Biochemist: The target is a small protein, or possibly one domain, from Photorhabdus luminescens subsp. laumondii TTO1.

Its sequence: MVKIADYPQMKNYAWYLAEDIELTDRDALAFYERNWKYIEEDKLGLQERQLIERLIHEQGNGFLNV

The starting antibody Fv: VH: EVQLVQSGAEVKKPGESLKISCKGSGYSFTFSYIGWVRQMPGKGLEWMGLIVLLTSRIEYSPSFQGQVTISADKSITTAYLQWSSLKASDTAMYYCARTPIFRPDPELSWGQGTLVTVSS VL: DIVMTQTPLSSPVTLGQPASISCRSSQSLLHSNGYNSLSWLQQRPGQPPRLLIYEASNRASGVPDRFSGSGAGTDFTLKISRVEAEDVGVYYCMQFTNYPITFGGGTKVEIK

The predicted pose of the binder on its target:
Amino acid sequence: MVKIADYPQMKNYAWYLAEDIELTDRDALAFYERNWKYIEEDKLGLQERQLIERLIHEQGNGFLNV
Amino acid sequence: EVQLVQSGAEVKKPGESLKISCKGSGYSFTFSYIGWVRQMPGKGLEWMGLIVLLTSRIEYSPSFQGQVTISADKSITTAYLQWSSLKASDTAMYYCARTPIFRPDPELSWGQGTLVTVSS
Amino acid sequence: DIVMTQTPLSSPVTLGQPASISCRSSQSLLHSNGYNSLSWLQQRPGQPPRLLIYEASNRASGVPDRFSGSGAGTDFTLKISRVEAEDVGVYYCMQFTNYPITFGGGTKVEIK
């Protein structure tokens, strides 16, 4: 489970969801893949980069399908 | 566009240390995998490991775990492969290779190679 | 470890004739998202490797359409429809499905 509030880029583009919402790993990966055009790559913090790596390894094939 | 420029050929003696480099340009360094591949004279390709630049996590091939160190310096877009104590069996060509983390058009770019010769 | 087995080891070919290279993996390379993480590389004499085909069947940028890849799961093929002199070299399959990344043993294509 992925708590949206812990990840600034996800939180910015999930403003329509409650602050306490959690996504499955699959849904979190899909969120980043669907919304990558809005992600500010140069402002991704280490914690969020670690989440993204874990998601592409565990739910993907090592790549973001953007 | 994408360029990987490796450090020059090395002639070393057994027991010496060595650090070779792979400097990249023309791409997002952070959103990349940088891998190292050994090719012994007349032989095929062997994956040694990679660095996940997104997180700086390193994944070693079991065959090379503990034998080499992979690292990077993001400030100069450079990846490194190093030995603390070279053996004659380390004589080979070493390539770096880069691929982005993005699909659908993953590039796989290769450096020109660094020939390492270890002889007594 | 995923073992990649290439055949043949050597493929001498008359100029203008086709060549076909097989790569078989010890485990399926098909991911649940539908991708086969199989690439083909070309290494010309004295040069670094170069990407030809990614995801089993997609040509990389700048690769002539005489190169084609096919296959899925565990059985993959690289075809060169009309071999040219510049195609001489060693061809490798490569998987990026699971660590460690592994290569086939290589197939030498040469002009007879």
């Amino acid at each position: 489970m992925v708590k949206i509030a812990d990840y600034p880029q996800m939180k910015n583009y999930a403003w329509y969801l409650a602050e306490d919402i959690e996504l499955t790993d699959r849904d979190a990966l899909a969120f980043y893949e669907r919304n990558w055009k809005y992600i500010e790559e140069d402002k991704l913090g280490l914690q969020e980069r670690q989440l993204i790596e874990r998601l592409i390894h565990e739910q993907g094939n090592g790549f973001l399908n953007v | 566009e994408v360029q990987l420029v490796q450090s020059g050929a090395e002639v070393k003696k057994p027991g010496e240390s060595l650090k070779i480099s792979c400097k990249g340009s023309g791409y997002s360094f952070t959103f990349s995998y940088i891998g190292w591949v050994r090719q012994m004279p007349g032989k095929g390709l062997e994956w040694m490991g990679l660095i996940v630049l997104l997180t700086s996590r390193i994944e070693y091939s079991p065959s090379f775990q503990g034998q080499v160190t992979i690292s990077a310096d993001k400030s100069i877009t450079t990846a490194y492969l190093q030995w603390s104590s070279l053996k004659a069996s380390d004589t080979a060509m070493y390539y770096c290779a880069r691929t982005p983390i993005f699909r659908p058009d993953p590039e796989l770019s290769w450096g020109q190679g660094t020939l390492v010769t270890v002889s007594s | 470890d995923i073992v990649m087995t290439q055949t043949p080891l050597s493929s001498p070919v008359t100029l203008g004739q086709p060549a076909s290279i097989s790569c078989r993996s010890s485990q399926s390379l098909l991911h649940s998202n539908g991708y086969n993480s199989l690439s083909w590389l070309q290494q010309r004499p004295g040069q670094p490797p170069r990407l030809l085909i990614y995801e089993a069947s997609n040509r990389a940028s700048g690769v002539p359409d005489r190169f084609s890849g096919s296959g899925a799961g565990t059985d993959f093929t690289l075809k060169i429809s009309r071999v040219e002199a510049e195609d001489v070299g060693v061809y490798y399959c490569m998987q990026f499905t699971n660590y460690p990344i592994t290569f086939g043993g290589g197939t030498k294509v040469e002009i007879k």

Where is the site?

Structural biologist: It spans target helix residues, including W36, E41, R49 and E53, and the terminal loop from G60 to V66. Numbering is sequential along each chain; antibody residues are marked heavy or light, and the rest are the target's. Every structure and binding change here is predicted, not measured.

Biochemist: Should I be worried or hopeful about heavy I101L + light H31N + light S37R?

Structural biologist: Worried: binding is predicted to worsen. Originally, heavy I101 shares a backbone hydrogen bond with L64, light H31 rests on Q59 to N61 and bonds to G60's backbone, and light S37 grazes N61. The variant has no reliable pose, and no single mutation can be blamed.

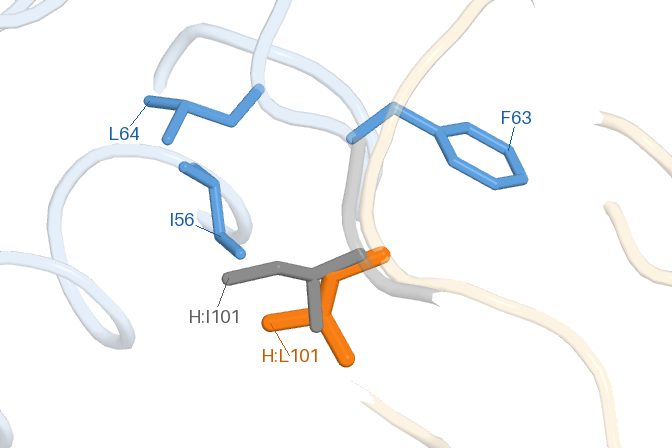
Heavy I101L beside I56, F63 and L64, with the old side chain gray, the new orange and target residues blue. These views use one predicted model apiece and draw its polar contacts as dashes; the discussion ignores those that don't recur across predictions.

Biochemist: Could heavy F31Y give a tighter hold?

Structural biologist: No, the predicted hold is looser. The phenylalanine lies against W36, E41 and L44. Tyrosine only adds a hydroxyl, but its placement is uncertain, leaving the loss unexplained.

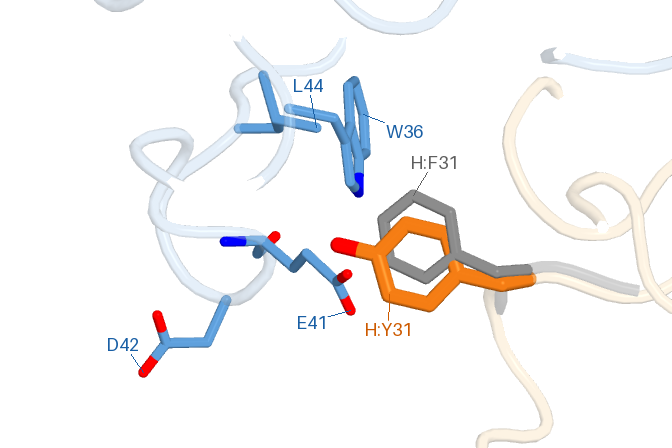
Heavy F31Y, overlaid on the earlier pose, near W36, E41 and L44.

Biochemist: Tighter or looser after heavy I101S + light H31W + light Y35H?

Structural biologist: Looser, as modelled. This step alters the residues meeting L64 and G60, plus light Y35, which skims N61 and N65. The fit around the terminal loop may suffer, but no dependable pose shows how.

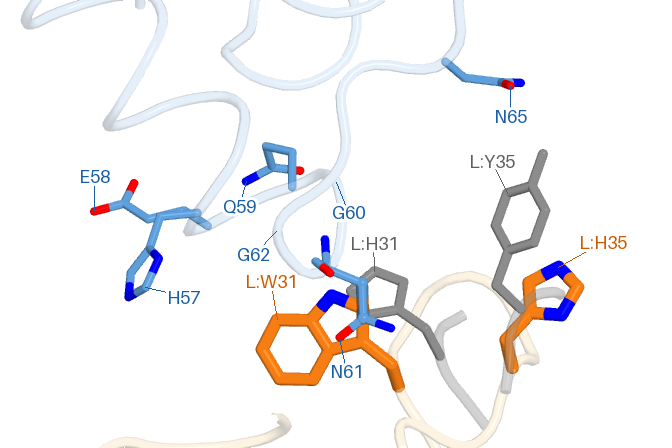
Light H31W + light Y35H near target H57 to G62 and N65.

Biochemist: How does heavy P106I fare against the baseline?

Structural biologist: It is predicted to fare worse. The proline makes no lasting target contact, and the variant cannot be placed confidently. Perhaps proline's rigidity helps shape CDR-H3.

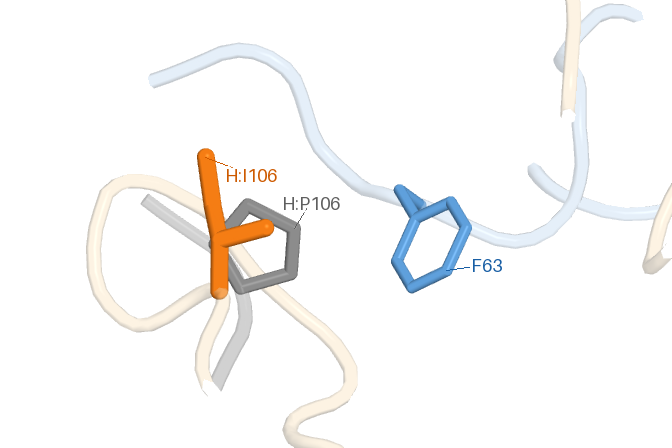
Heavy P106I, overlaid on the earlier pose, near F63.

Biochemist: Is heavy P104S expected to enhance or reduce affinity?

Structural biologist: It is expected to enhance it, and joins the baseline. Proline merely brushes V66, whereas serine hydrogen-bonds to V66's backbone through both its own backbone and its side chain. Serine offers an amide hydrogen and a hydroxyl that proline lacks, which probably suits this chain end. Elsewhere, heavy T30 gains a hydrogen bond to E41, and heavy R103 one to G60's backbone.

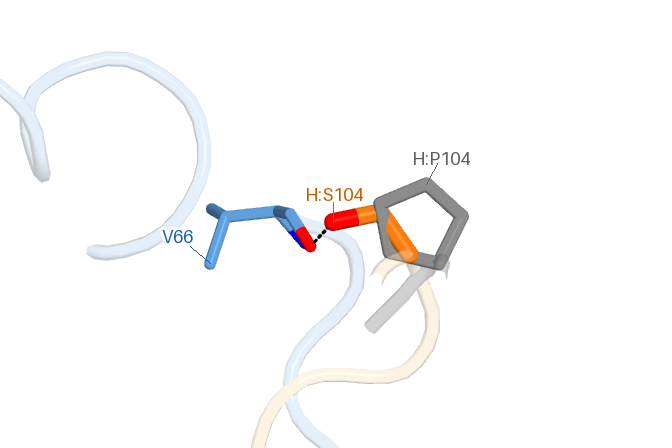
Heavy P104S beside V66.

Biochemist: Is the light F96V variant a weaker or stronger partner?

Structural biologist: Weaker, the prediction says. The ring sits against F63, while valine keeps no stable contact, probably being too short to reach.

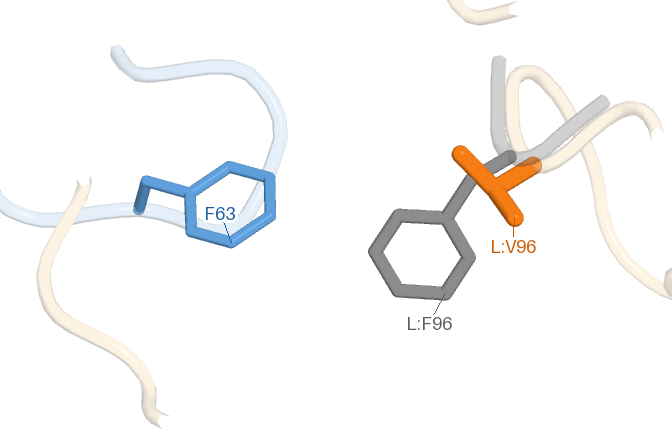
Light F96V beside F63.

Biochemist: Should heavy R103F worry or encourage me?

Structural biologist: Binding is predicted to worsen sharply. Arginine hydrogen-bonds to G60, N61 and N65, leans on F63 and N65, and pairs backbones with L64. Phenylalanine yields no trustworthy pose, plausibly because its rigid ring cannot replace those polar side-chain contacts.

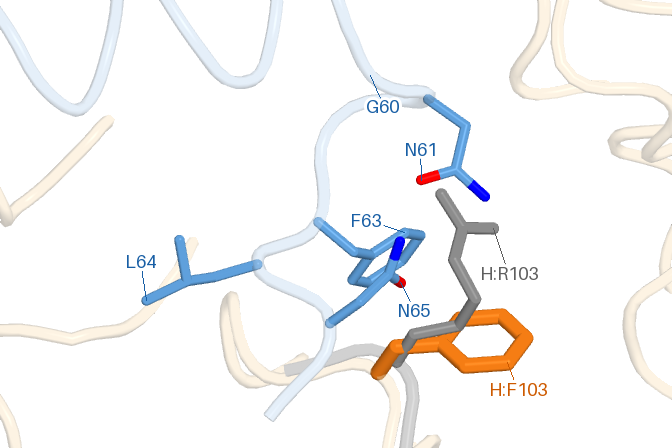
Heavy R103F among G60, N61, F63, L64 and N65.

Biochemist: Could heavy L54D tighten the hold?

Structural biologist: No, the computed hold is far looser. Leucine nestles against R49, I52 and E53, its backbone bonding to R49. Aspartate's position is unresolved, but it likely sacrifices hydrophobic packing and brings negative charge near E53.

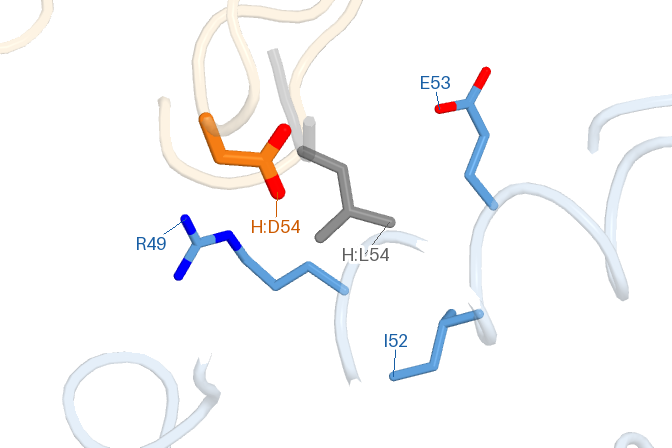
Heavy L54D, overlaid on the earlier pose, near R49, I52 and E53.

Biochemist: Tighter or looser after heavy R103L?

Structural biologist: Looser, by prediction. Leucine retains the packing against F63 and N65 and the backbone bond to L64, but loses the hydrogen bonds to G60, N61 and N65. That suggests arginine's polar tip matters.

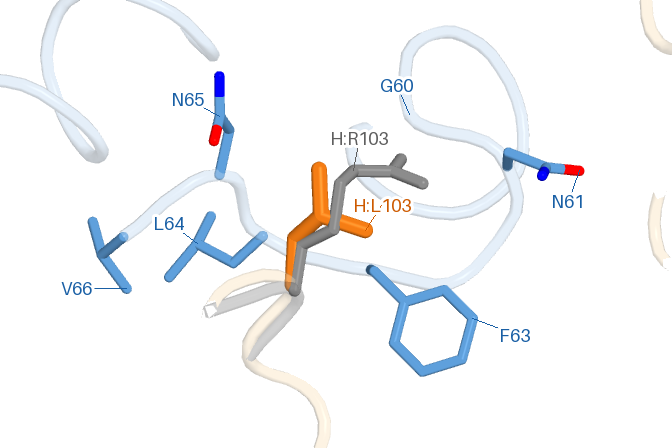
Heavy R103L among G60, N61 and F63 to V66.

Biochemist: How does heavy V52Y + light N33V + light S37G fare?

Structural biologist: Far worse, as modelled. In the baseline, heavy V52 touches E53, light N33 skims Q59 to N61, and light S37 hydrogen-bonds to N61. Tyrosine might crowd the helix and glycine lacks serine's hydroxyl, but the pose is uncertain and the effects inseparable.

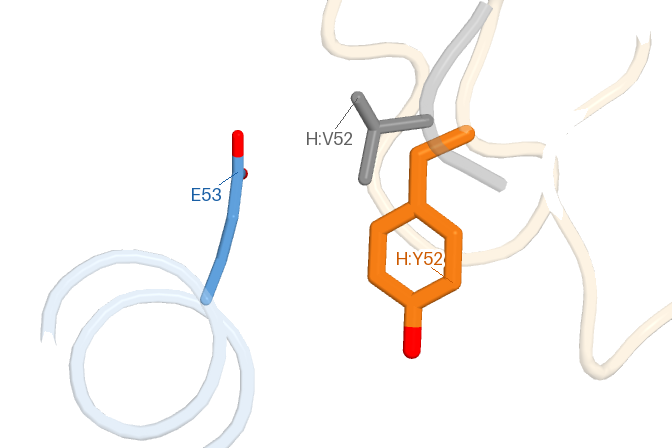
Heavy V52Y, overlaid on the earlier pose, near E53.

Biochemist: Is heavy V52R expected to enhance or reduce affinity?

Structural biologist: It is expected to reduce it. Arginine keeps valine's contact with E53, adding a salt bridge there and a hydrogen bond to H57. However, heavy T30 loses E41 and heavy T55 loses R49. Accommodating a larger residue may cost more than the new bonds repay.

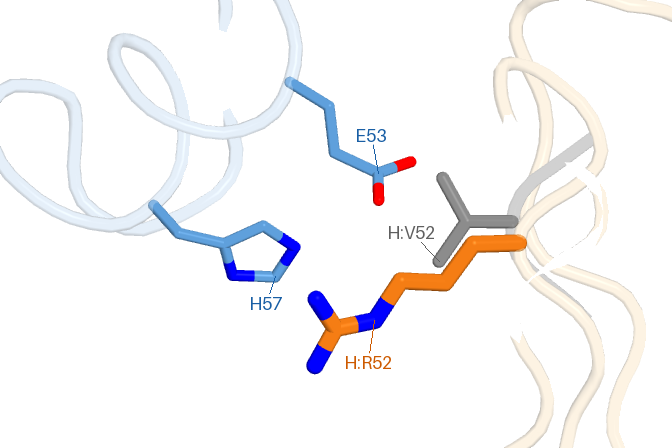
Heavy V52R beside E53 and H57.

Biochemist: On the current baseline, does heavy F31Y make a weaker or stronger partner?

Structural biologist: Stronger, in the prediction, so it is kept. Tyrosine stays against W36 and E41 but loses L44, so its contacts don't explain the gain. The same mutation lost before heavy P104S was present, suggesting that its effect depends on the background.

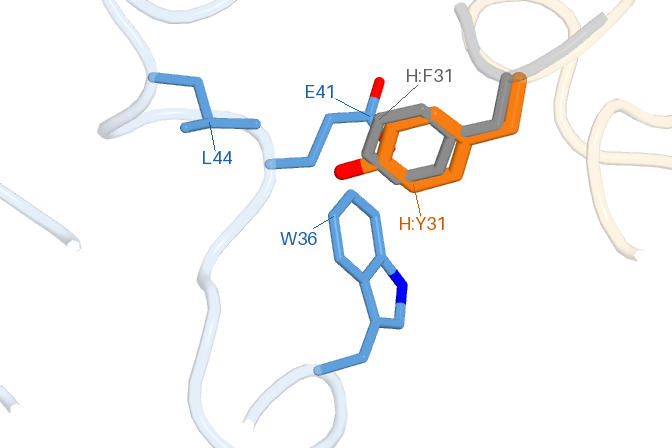
Heavy F31Y beside W36, E41 and L44.

Biochemist: Should I be worried or hopeful about heavy Y33F + heavy T55I + heavy R103K?

Structural biologist: Worried: predicted binding is much worse. The step removes the hydroxyls linking heavy Y33 to G62's backbone and heavy T55 to E53, along with the arginine tip bonding to G60 and N65. No reliable pose emerges, and any of these losses could contribute.

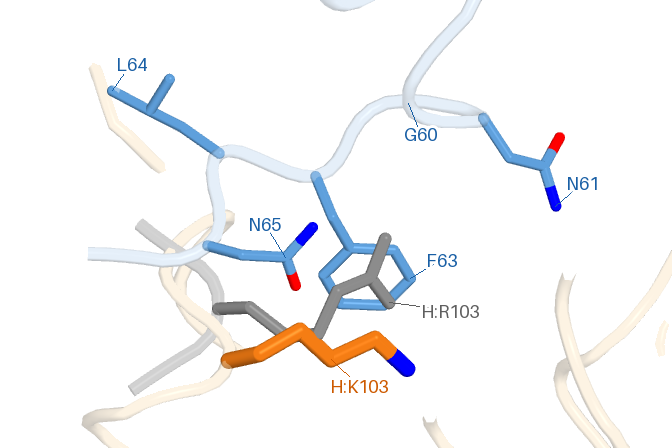
Heavy R103K among G60, N61, F63, L64 and N65.

Biochemist: Could heavy F102V + light H31D + light P100T tighten the hold?

Structural biologist: Yes, the modelled hold is tighter, and all three carry forward. Heavy V102 meets W36, L64 and V66 as phenylalanine did, light D31 still touches N61, and light position 100 makes no steady contact either way. Heavy S28 and light Y99 gain hydrogen bonds to E41 and E53 respectively, and heavy Y31 reaches L44. Meanwhile, E53 loses packing from heavy V52 and heavy R57, and its bond to heavy T55. The interface seems to resettle, and no one mutation earns the credit.

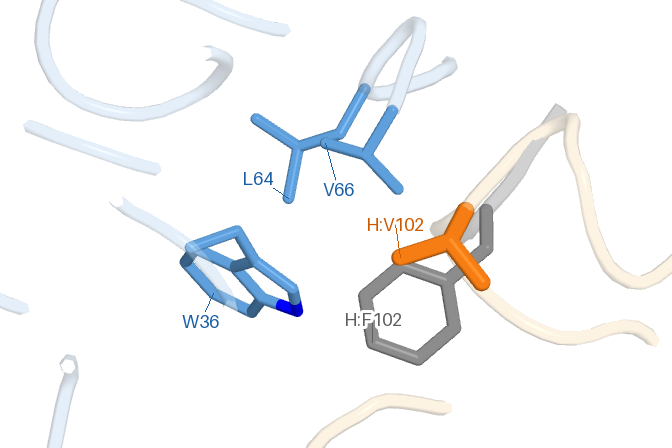
Heavy F102V beside W36, L64 and V66.

Biochemist: Tighter or looser after heavy Y33W?

Structural biologist: Far looser, as computed. Tyrosine hydrogen-bonds to G62's backbone, whereas tryptophan hardly meets G62. Light S37 gains a bond to N61, apparently too little to compensate.

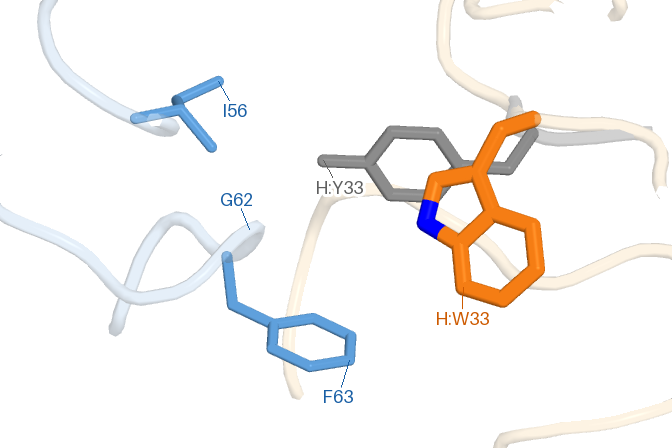
Heavy Y33W near I56, G62 and F63.

Biochemist: Which design comes out best?

Structural biologist: The one carrying heavy F31Y + heavy F102V + heavy P104S + light H31D + light P100T. It is predicted to bind far better than the start, with moderate confidence in its interface.

Its sequence: VH: EVQLVQSGAEVKKPGESLKISCKGSGYSFTYSYIGWVRQMPGKGLEWMGLIVLLTSRIEYSPSFQGQVTISADKSITTAYLQWSSLKASDTAMYYCARTPIVRSDPELSWGQGTLVTVSS VL: DIVMTQTPLSSPVTLGQPASISCRSSQSLLDSNGYNSLSWLQQRPGQPPRLLIYEASNRASGVPDRFSGSGAGTDFTLKISRVEAEDVGVYYCMQFTNYTITFGGGTKVEIK

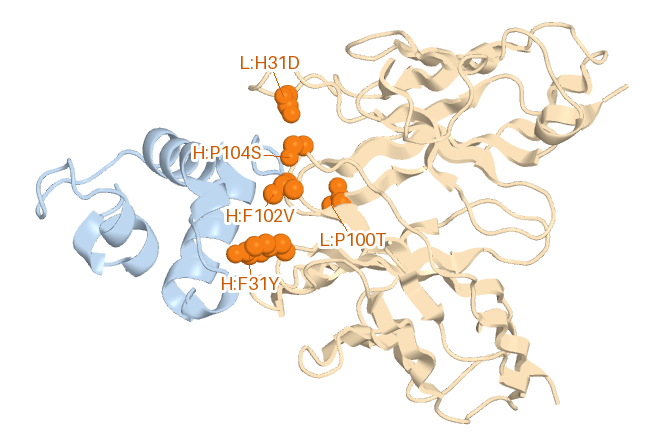
The final complex, with the target pale blue, the binder pale orange and side chains differing from the start as orange spheres.

Biochemist: What does this target want from a binder?

Structural biologist: The predictions favor hydrogen bonds along its terminal loop: heavy Y33 to G62, heavy R103 to N65, heavy S104 to V66, and the backbones of heavy I101 and heavy R103 to L64. They also favor nonpolar packing, with heavy L54 against I52, light F96 against F63, and an aromatic at heavy 31 and a hydrophobic residue at heavy 102 beside W36. Polar partners meet the target's glutamates: heavy S28 and heavy T30 at E41, heavy R57 and light Y99 at E53.

They disfavor replacing heavy Y33, heavy R103 or heavy P106, putting an acid at heavy 54, enlarging heavy 52 or shrinking light 96.